Target, a TonB C-terminal domain-containing protein from Tsuneonella: MIELFIAASAASVSMPTKAEPTVDPSNWIMASDFPPINQAISNITYELTLNRQGKPDRCTIVFSSSSAELDAAVCGGAMKRARFRPAKDRNGAPAFFVRRERVGFVADESQTGDYRNEDADIVISLPEVPQNNSYLTEILLTMAEDGTLSDCAIRQSNAEPALDKLACEVASSPQIAAPIRDGNGNTVPGIRNYYVGFGNAPTLGAISR

Starting antibody Fv: VH: EVQLVESGGGLVQPGGSLRLSCAASGLNIINSVMRWVRQAPGKGLEWVSLINFFGKTYYADSVKGRFIISRHNSKNILYLQMNSLRAEDTAVYFCARHYSYHEFGVWGQGTAVTVSA VL: DIQLTQSPSFLSASVGDRVTITCRASQGIKNKLAWYQQKPGRAPKLLIYAAFFLESGVPSRFSGSGSGTVFTLTISSLQPEDFATYYCQQSYRVPYTFGQGTKLEIK

Here is the predicted structure of the unmutated complex.
Amino acid sequence: MIELFIAASAASVSMPTKAEPTVDPSNWIMASDFPPINQAISNITYELTLNRQGKPDRCTIVFSSSSAELDAAVCGGAMKRARFRPAKDRNGAPAFFVRRERVGFVADESQTGDYRNEDADIVISLPEVPQNNSYLTEILLTMAEDGTLSDCAIRQSNAEPALDKLACEVASSPQIAAPIRDGNGNTVPGIRNYYVGFGNAPTLGAISR
Amino acid sequence: EVQLVESGGGLVQPGGSLRLSCAASGLNIINSVMRWVRQAPGKGLEWVSLINFFGKTYYADSVKGRFIISRHNSKNILYLQMNSLRAEDTAVYFCARHYSYHEFGVWGQGTAVTVSA
Amino acid sequence: DIQLTQSPSFLSASVGDRVTITCRASQGIKNKLAWYQQKPGRAPKLLIYAAFFLESGVPSRFSGSGSGTVFTLTISSLQPEDFATYYCQQSYRVPYTFGQGTKLEIK
Repeated sequence: MIELFIAASAASVSMPTKAEPTVDPSNWIMASDFPPINQAISNITYELTLNRQGKPDRCTIVFSSSSAELDAAVCGGAMKRARFRPAKDRNGAPAFFVRRERVGFVADESQTGDYRNEDADIVISLPEVPQNNSYLTEILLTMAEDGTLSDCAIRQSNAEPALDKLACEVASSPQIAAPIRDGNGNTVPGIRNYYVGFGNAPTLGAISR
Repeated sequence: EVQLVESGGGLVQPGGSLRLSCAASGLNIINSVMRWVRQAPGKGLEWVSLINFFGKTYYADSVKGRFIISRHNSKNILYLQMNSLRAEDTAVYFCARHYSYHEFGVWGQGTAVTVSA
Repeated sequence: DIQLTQSPSFLSASVGDRVTITCRASQGIKNKLAWYQQKPGRAPKLLIYAAFFLESGVPSRFSGSGSGTVFTLTISSLQPEDFATYYCQQSYRVPYTFGQGTKLEIK
């Protein structure tokens, strides 16, 4: 009979899933939330913690726009209006999920392009990686309540397998994989999503190693 | 759930005018970088115009001074006013949202404009 | 203006083949490059953004790589639905130009 392999298949679901937006991010921050902006480019990186229902529980500025009012509007909007399909752990259970969001408010498009699509969360400097080449590894870190790492999964990569392995090794350090905290400041188990870059490409709010 | 629907295309004589509309649902145009892209029959894609988050507008050299991109924020409609039309403006016109990490690259189905004497 | 040159302009291949399409920018554009698929009579469909990231719902047989001036789109095993025209586009600086396109045809 085949009923036992079904249980083994469920236990062998090997990839945790990231939370996915169900409200378009353009709807998170309303025009009425914005202070006056005079800068040609205003870039913000924030860290958003989602609960097991896919709702924001905590928002922290990682890279400031240099405007406390704009930073507050971004986190305020995200906390109020962002909604996600929940992340799931390897057992398929809903999990707390931490991700970094990058948003740029470009006042003048004749400058260099939108910052949002080029940043890594963690940058690993290697002398053998050519200038102007950019390798990225997307990882999902499964974390216990106390911050210990139980798993590092490669979700997507254009890097070499050795670089993917290094991404997980670096990201597992306590300085990078800090305990996940809910909206009350209590530590909880969950999943952190990081993009890990290799080389010397600049990133705003990235952790250098 | 995010949709863009263009309208307002048609046949027009050289020197004429048309206004294209792009109605959006499931996204907020005022908070999005919106663009117009066109494709002449049998040709490739050509970027035409963009309006950014702050309402600043940008145009391809081939249309600058003749086309005006704008939006009606409360109606959530993007416009392209096309003036002094030329035969080379004949194309299917698409509205689109600029792609991002949020993974909602969205295009309309296009509206055809024919400029013919 | 930043020019994007795709190679090849035409590609003939069979189902199951691995194909690679190249986009070259006239100056550095970091990773600000997107790839689109377009079938006749249809709107373009975003495949890859920021040179590497797959758009939601795009099959994993598509992959993107490159940075600076040279970028590639790879289809690891062609399927019948992959025969289309492919465009790259830069988003580094206005005007946000497209490559001339690569038509992928069944052999």

The site is a broad surface with several acidic residues. Heavy-chain CDR-H1 and CDR-H3 meet the target around D24 to M30, while CDR-H2 covers F105 to E109. Light-chain CDR-L2 lies against L136, Q156 to N158 and Y195, and CDR-L3 reaches E109 to G113.

Numbering is sequential along each chain, and residues given without a chain belong to the target. All structures and binding outcomes here are computed, not measured. Each variant is compared with the parent sequence, the best design up to that point.

## Variant 1

With heavy-chain N to S at position 28 and N to G at 52, plus light-chain N to I at 31, predicted affinity falls sharply. In the parent, heavy-chain N28 hydrogen-bonds through its backbone to S26 and N27, heavy-chain N52 bonds to the V106 backbone, and light-chain N31 grazes N117. Glycine cannot supply a side-chain bond, which may matter, but the variant has no reliable pose to inspect.

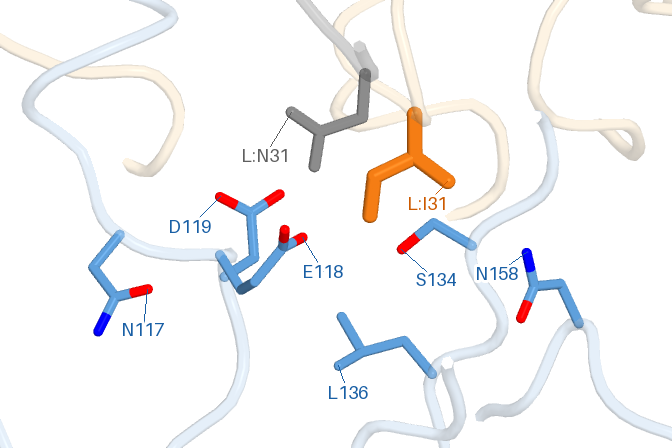
Light-chain N to I at position 31 near N117, S134 and L136, with the old side chain gray, the new one orange and target residues blue. The close-ups each come from a single predicted structure, whose polar contacts are dashed; the text follows the consensus of the predictions, so the two can differ.

## Variant 2

The variant with heavy-chain F to G at position 53, E to D at 103 and F to R at 104 comes out behind in predicted affinity. The CDR-H2 ring leaves F34 and F105, and the CDR-H3 ring leaves P21, D24 and P25; neither replacement finds a lasting contact. Heavy-chain D103 brings negative charge near D24, a plausible repulsion. The pose also shifts, and heavy-chain N52 loses V106 and E109, so no mutation can be singled out.

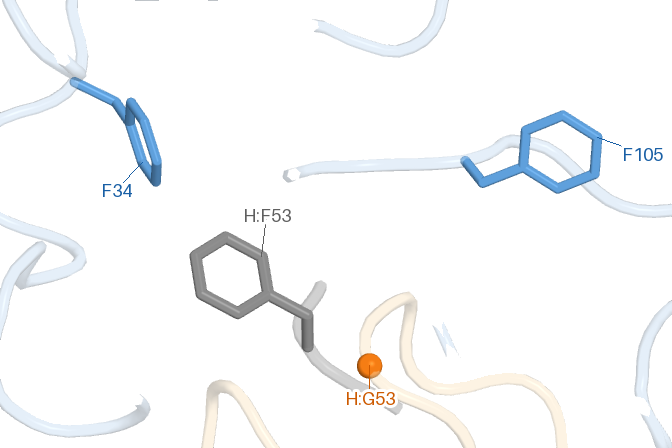
Heavy-chain F to G at position 53, with F34 and F105.

## Variant 3

Following heavy-chain L to Y at position 27, N to Q at 31 and H to F at 102, plus light-chain F to K at 52, predicted binding is greatly reduced. No dependable complex emerges. The parent's heavy-chain L27 and H102 touch the target only lightly, but heavy-chain N31 bonds to the S26 and I29 backbones, and light-chain F52 rests on L136 and Q156 to N158. A longer amide could misplace those bonds, and lysine is a poor substitute for a broad ring.

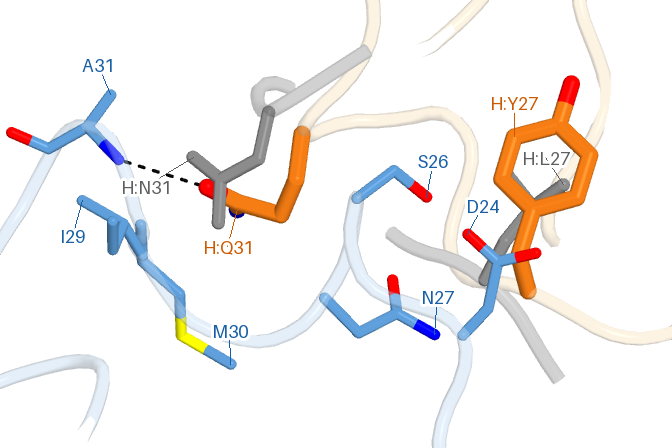
Heavy-chain N to Q at position 31 and L to Y at 27, with D24, S26, N27 and I29.

## Variant 4

In the variant with heavy-chain Y to R at position 101 and E to Y at 103, plus light-chain F to L at 53, the modelled interaction is strengthened. Both heavy-chain mutations sit in CDR-H3. Where the old tyrosine leaned on R116, heavy-chain R101 forms a salt bridge with D121, bonds to the R100 and D119 backbones and lies against Y195. Arginine's charge and multiple donors suit that combination of carboxylate and carbonyls.

Heavy-chain Y103 replaces an unengaged glutamate with a ring against P25 and S26. Light-chain L53 keeps Y195 and trades L136 for Q156. The shares of the gain are unknown, and all three mutations enter the parent sequence.

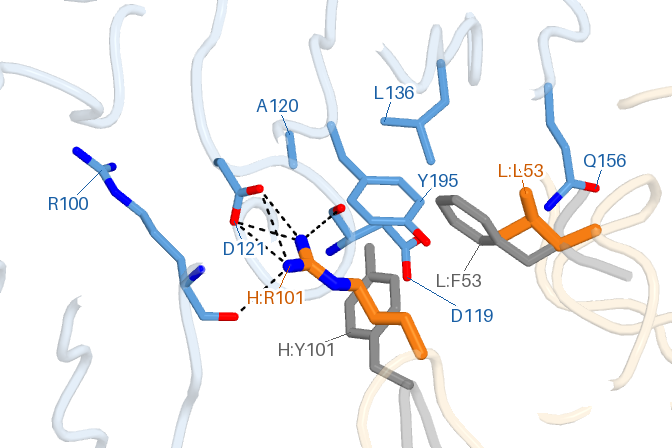
Heavy-chain Y to R at position 101 and light-chain F to L at 53, with R100, D119, D121, Q156 and Y195.

## Variant 5

With heavy-chain Y to P at position 103, predicted affinity falls. The contact with P25 and S26 disappears, and nearby heavy-chain R101 loses its bonds to the target backbone. Heavy-chain Y99 and S100 pick up P25 and R102, apparently without compensating. Proline probably both removes useful surface and distorts CDR-H3.

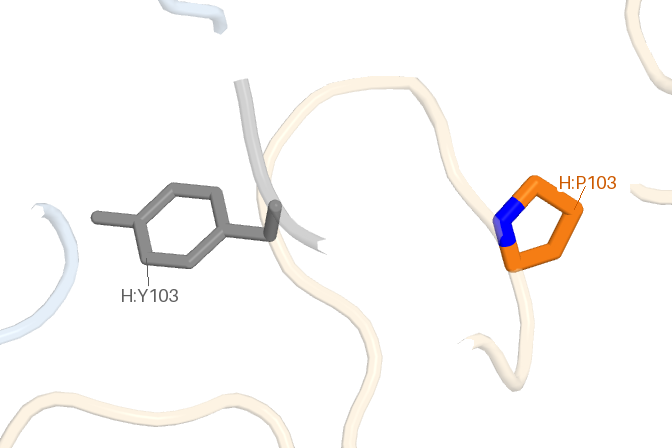
Heavy-chain Y to P at position 103, with the old binder laid onto the new pose and no target residue near enough to draw.

## Variant 6

The variant with light-chain L to P at position 53 comes out far behind in predicted affinity. Leucine sits against Q156 and Y195, whereas proline only brushes Q156, and heavy-chain H102 also loses R102. This CDR-L2 position seems to need a side chain that reaches Y195, although proline's backbone constraint may contribute too.

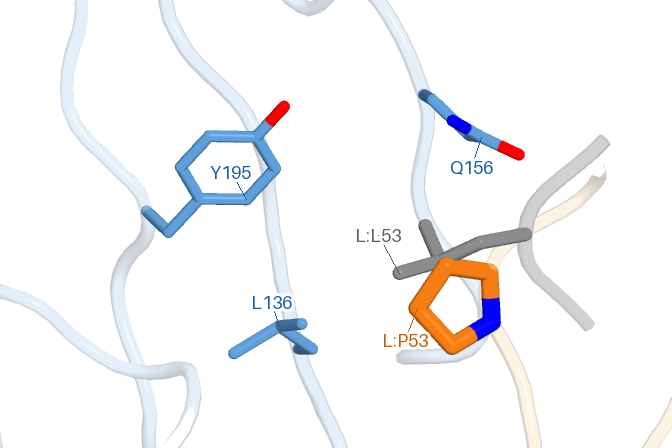
Light-chain L to P at position 53, with L136, Q156 and Y195.

## Variant 7

Following heavy-chain S to K at position 32 and R to P at 101, plus light-chain S to Q at 91 and R to Q at 93, predicted binding is greatly reduced. The variant cannot be placed with confidence. Heavy-chain S32 and light-chain S91 and R93 contribute little direct contact in the parent. That makes the loss of heavy-chain R101 the leading suspect, since proline offers neither its charge for D121 nor its donors.

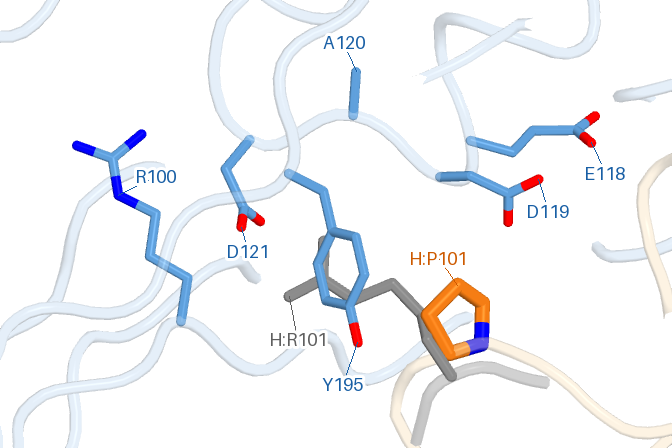
Heavy-chain R to P at position 101, with R100, D119, D121 and Y195.

## Variant 8

In the variant with heavy-chain Y to M at position 58, plus light-chain Y to V at 92 and R to S at 93, the modelled interaction is roughly preserved. Methionine gives up the CDR-H2 tyrosine's hydrogen bonds to A107 and D108 and only skims D108. The CDR-L3 residues lose faint contacts around T112. The contacts do not explain why those bonds cost so little. The parent is retained.

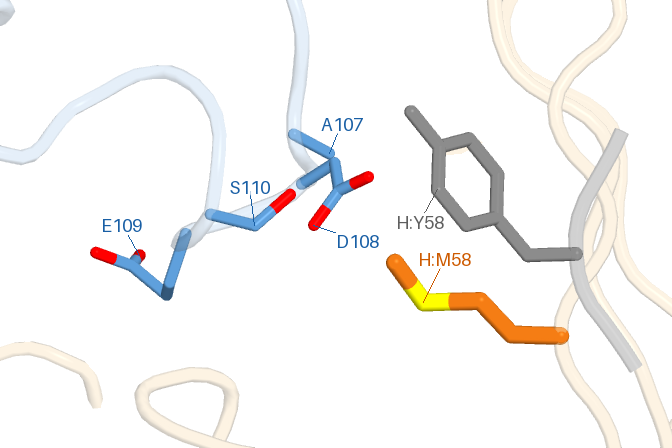
Heavy-chain Y to M at position 58, with A107, D108 and E109.

## Variant 9

With heavy-chain Y to H at position 103, predicted affinity falls. Histidine hardly reaches P25 and S26, and heavy-chain H102 loses R102. Taken with the proline result, this suggests that the position benefits from a large ring covering P25, which a smaller, more polar imidazole does not provide.

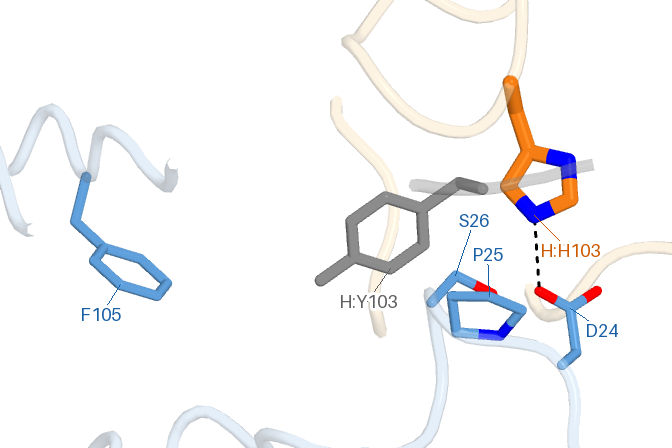
Heavy-chain Y to H at position 103, with D24, P25 and S26.

## Variant 10

The variant with heavy-chain S to I at position 100 comes out behind in predicted affinity. Serine has no regular partner, and isoleucine merely grazes N117, yet the pose moves. Heavy-chain N28 and N31 lose contacts with S26, while heavy-chain R97 bonds to it and light-chain K30 pairs with D114. A branched side chain may crowd CDR-H3 and displace CDR-H1 indirectly.

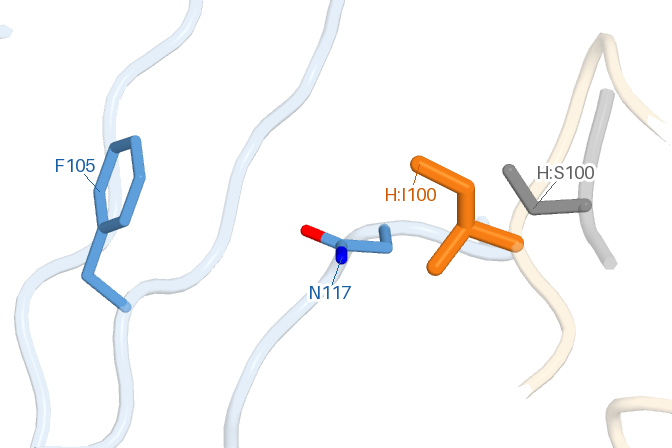
Heavy-chain S to I at position 100, with F105 and N117.

## Variant 11

Following heavy-chain G to M at position 26, N to S at 31 and S to N at 32, plus light-chain L to F at 53, predicted binding is greatly reduced. In CDR-H1, heavy-chain M26 keeps the backbone bond to N27 and heavy-chain N32 gains a bond to S26. However, heavy-chain S31 loses the bonds to the S26 and I29 backbones, perhaps being too short, and heavy-chain N28 lets go of S26.

Light-chain F53 covers D119, L136 and Y195, but light-chain L54 loses its backbone bond to Q156. Either region could be responsible.

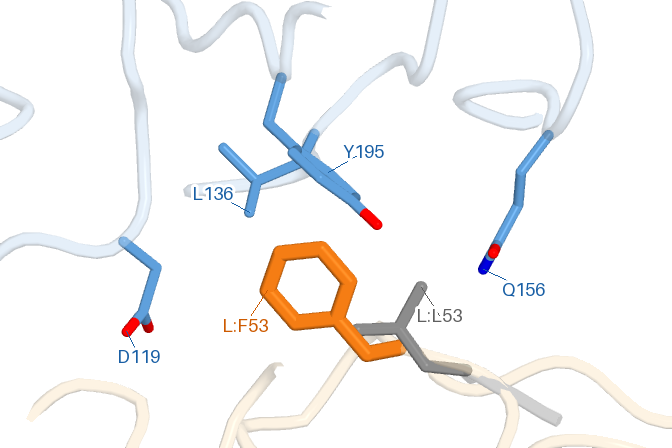
Light-chain L to F at position 53, with D119, L136, Q156 and Y195.

## Variant 12

In the variant with heavy-chain L to S at position 27 and L to I at 50, plus light-chain F to M at 52 and Y to F at 96, the modelled interaction is much weakened. There is no trustworthy pose. In the parent, heavy-chain L27 rests on D24 and heavy-chain L50 brushes E109. The light-chain mutations remove the ring spanning L136 and Q156 to N158, and the hydroxyl that bonds to E109. Any of these losses may contribute.

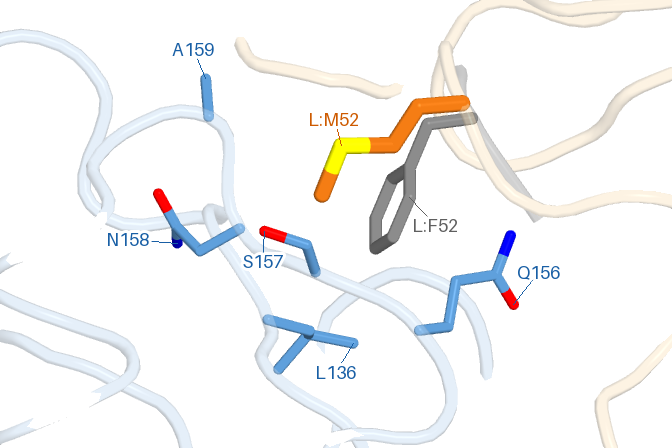
Light-chain F to M at position 52, with L136, Q156, S157 and N158.

## Variant 13

With heavy-chain F to G at position 53, predicted affinity rises. The ring's contacts with F34 and G104 vanish, and glycine only just reaches F105, so contacts do not explain the gain. Glycine may relieve crowding or ease the CDR-H2 turn. The loss in variant 2 may therefore have come from the accompanying mutations or the different parent. This mutation is carried forward.

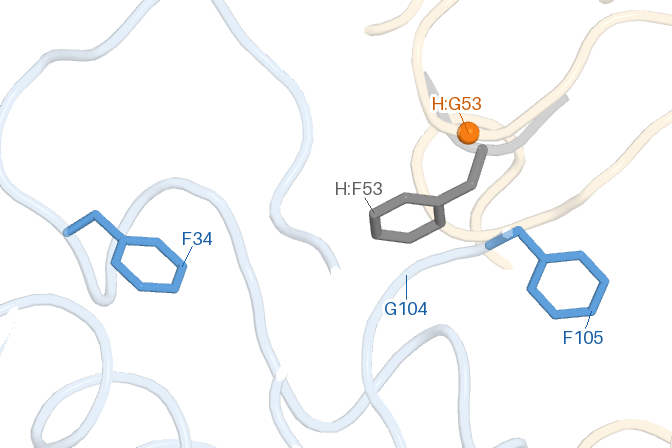
Heavy-chain F to G at position 53, with F34, G104 and F105.

## Variant 14

The variant with heavy-chain L to V at position 50, plus light-chain Y to V at 92 and R to I at 93, comes out behind in predicted affinity. Heavy-chain V50 no longer reaches E109, and heavy-chain Y58 loses its bond to that residue's backbone. The CDR-L3 mutations give up G113 and light contacts with S110 and D114. Light-chain V92 was tolerated in variant 8, which points tentatively to the other mutations, although the parent's tyrosine is now more engaged than it was then.

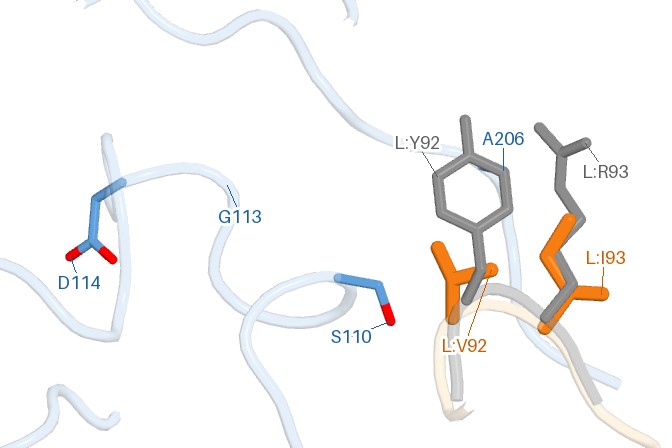
Light-chain Y to V at position 92 and R to I at 93, with S110, G113 and D114.

## Variant 15

Following heavy-chain N to R at position 28 and R to Y at 101, plus light-chain K to V at 32, predicted binding is greatly reduced. Heavy-chain R28 keeps the backbone bond to S26. Heavy-chain Y101 retains D119 and Y195 and bonds to R102, but cannot form the D121 salt bridge. Light-chain V32 removes a positive charge near E118 and just brushes D114. The pose shifts, and heavy-chain Y58 loses its bonds to D108 and E109. Poorer charge matching is a plausible cause, though untested on its own.

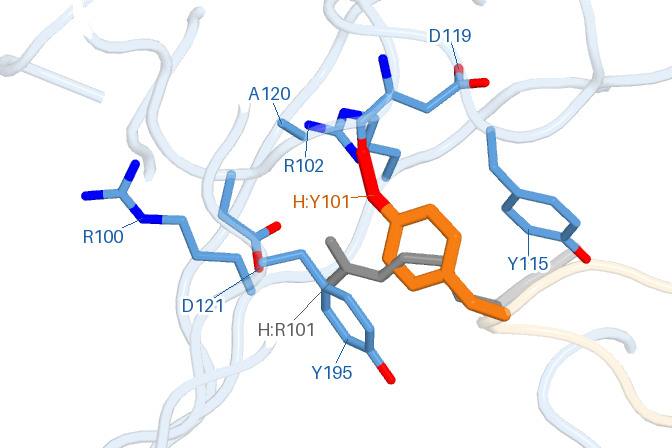
Heavy-chain R to Y at position 101, with R102, D119, D121 and Y195.

## Variant 16

In the variant with heavy-chain F to R at position 104, plus light-chain K to R at 30, L to I at 54 and V to I at 94, the modelled interaction is strengthened. Heavy-chain position 104 has no persistent contact before or after. In CDR-L1, light-chain R30 replaces glancing contacts with a bond to the N133 backbone and lies against R116 despite their like charges. Nearby, light-chain K32 gains a salt bridge with E118 and a bond to the Y115 backbone.

Light-chain I54 keeps the backbone bond to Q156, and the larger light-chain I94 adds E109 to its contact with S110. Better CDR-L1 engagement may explain the gain, but the four mutations are tested, and kept, together.

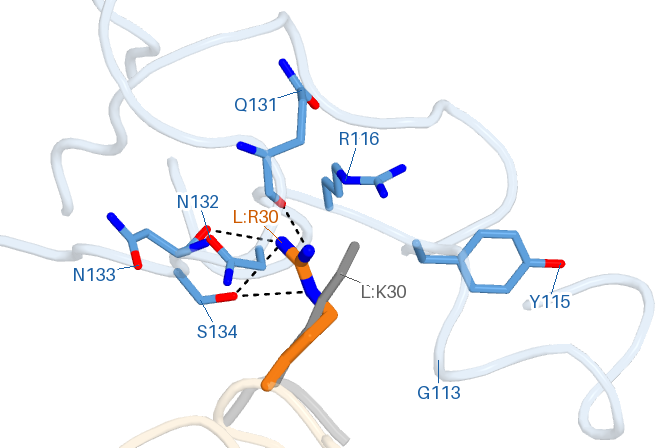
Light-chain K to R at position 30, with Y115, R116 and N133.

## The resulting design

Variant 16 is the best design overall, combining the mutations of variants 4, 13 and 16. Its modelled interface is confident, and it is predicted to bind far better than the starting antibody.

Final sequence: VH: EVQLVESGGGLVQPGGSLRLSCAASGLNIINSVMRWVRQAPGKGLEWVSLINGFGKTYYADSVKGRFIISRHNSKNILYLQMNSLRAEDTAVYFCARHYSRHYRGVWGQGTAVTVSA VL: DIQLTQSPSFLSASVGDRVTITCRASQGIRNKLAWYQQKPGRAPKLLIYAAFLIESGVPSRFSGSGSGTVFTLTISSLQPEDFATYYCQQSYRIPYTFGQGTKLEIK

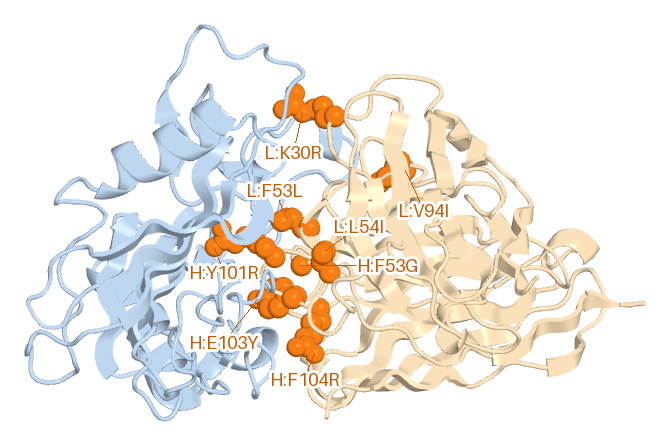
The final complex, with the target pale blue, the binder pale orange and side chains that differ from the start as orange spheres.

## What this target wants

The predictions favor positive side chains facing the target's acids: heavy-chain R101 at D121, heavy-chain R97 at D24, heavy-chain K56 at D108 and light-chain K32 at E118. They also favor donors that reach the target backbone, notably heavy-chain N31 and light-chain R30. Rings carry much of the remaining interface, with heavy-chain F54 on F105 to A107 and light-chain F52 on L136 and Q156 to N158, while heavy-chain L50 and light-chain I94 and Y96 surround E109. These preferences rest on modelled contacts and grouped mutations.

Single mutations give firmer guidance. The predictions favor a large aromatic at heavy-chain 103, a small residue at heavy-chain 100, glycine at heavy-chain 53 and leucine over proline at light-chain 53. They argue against proline or histidine at heavy-chain 103 and, less directly, against giving up heavy-chain R101 or loosening CDR-H1's hold on S26.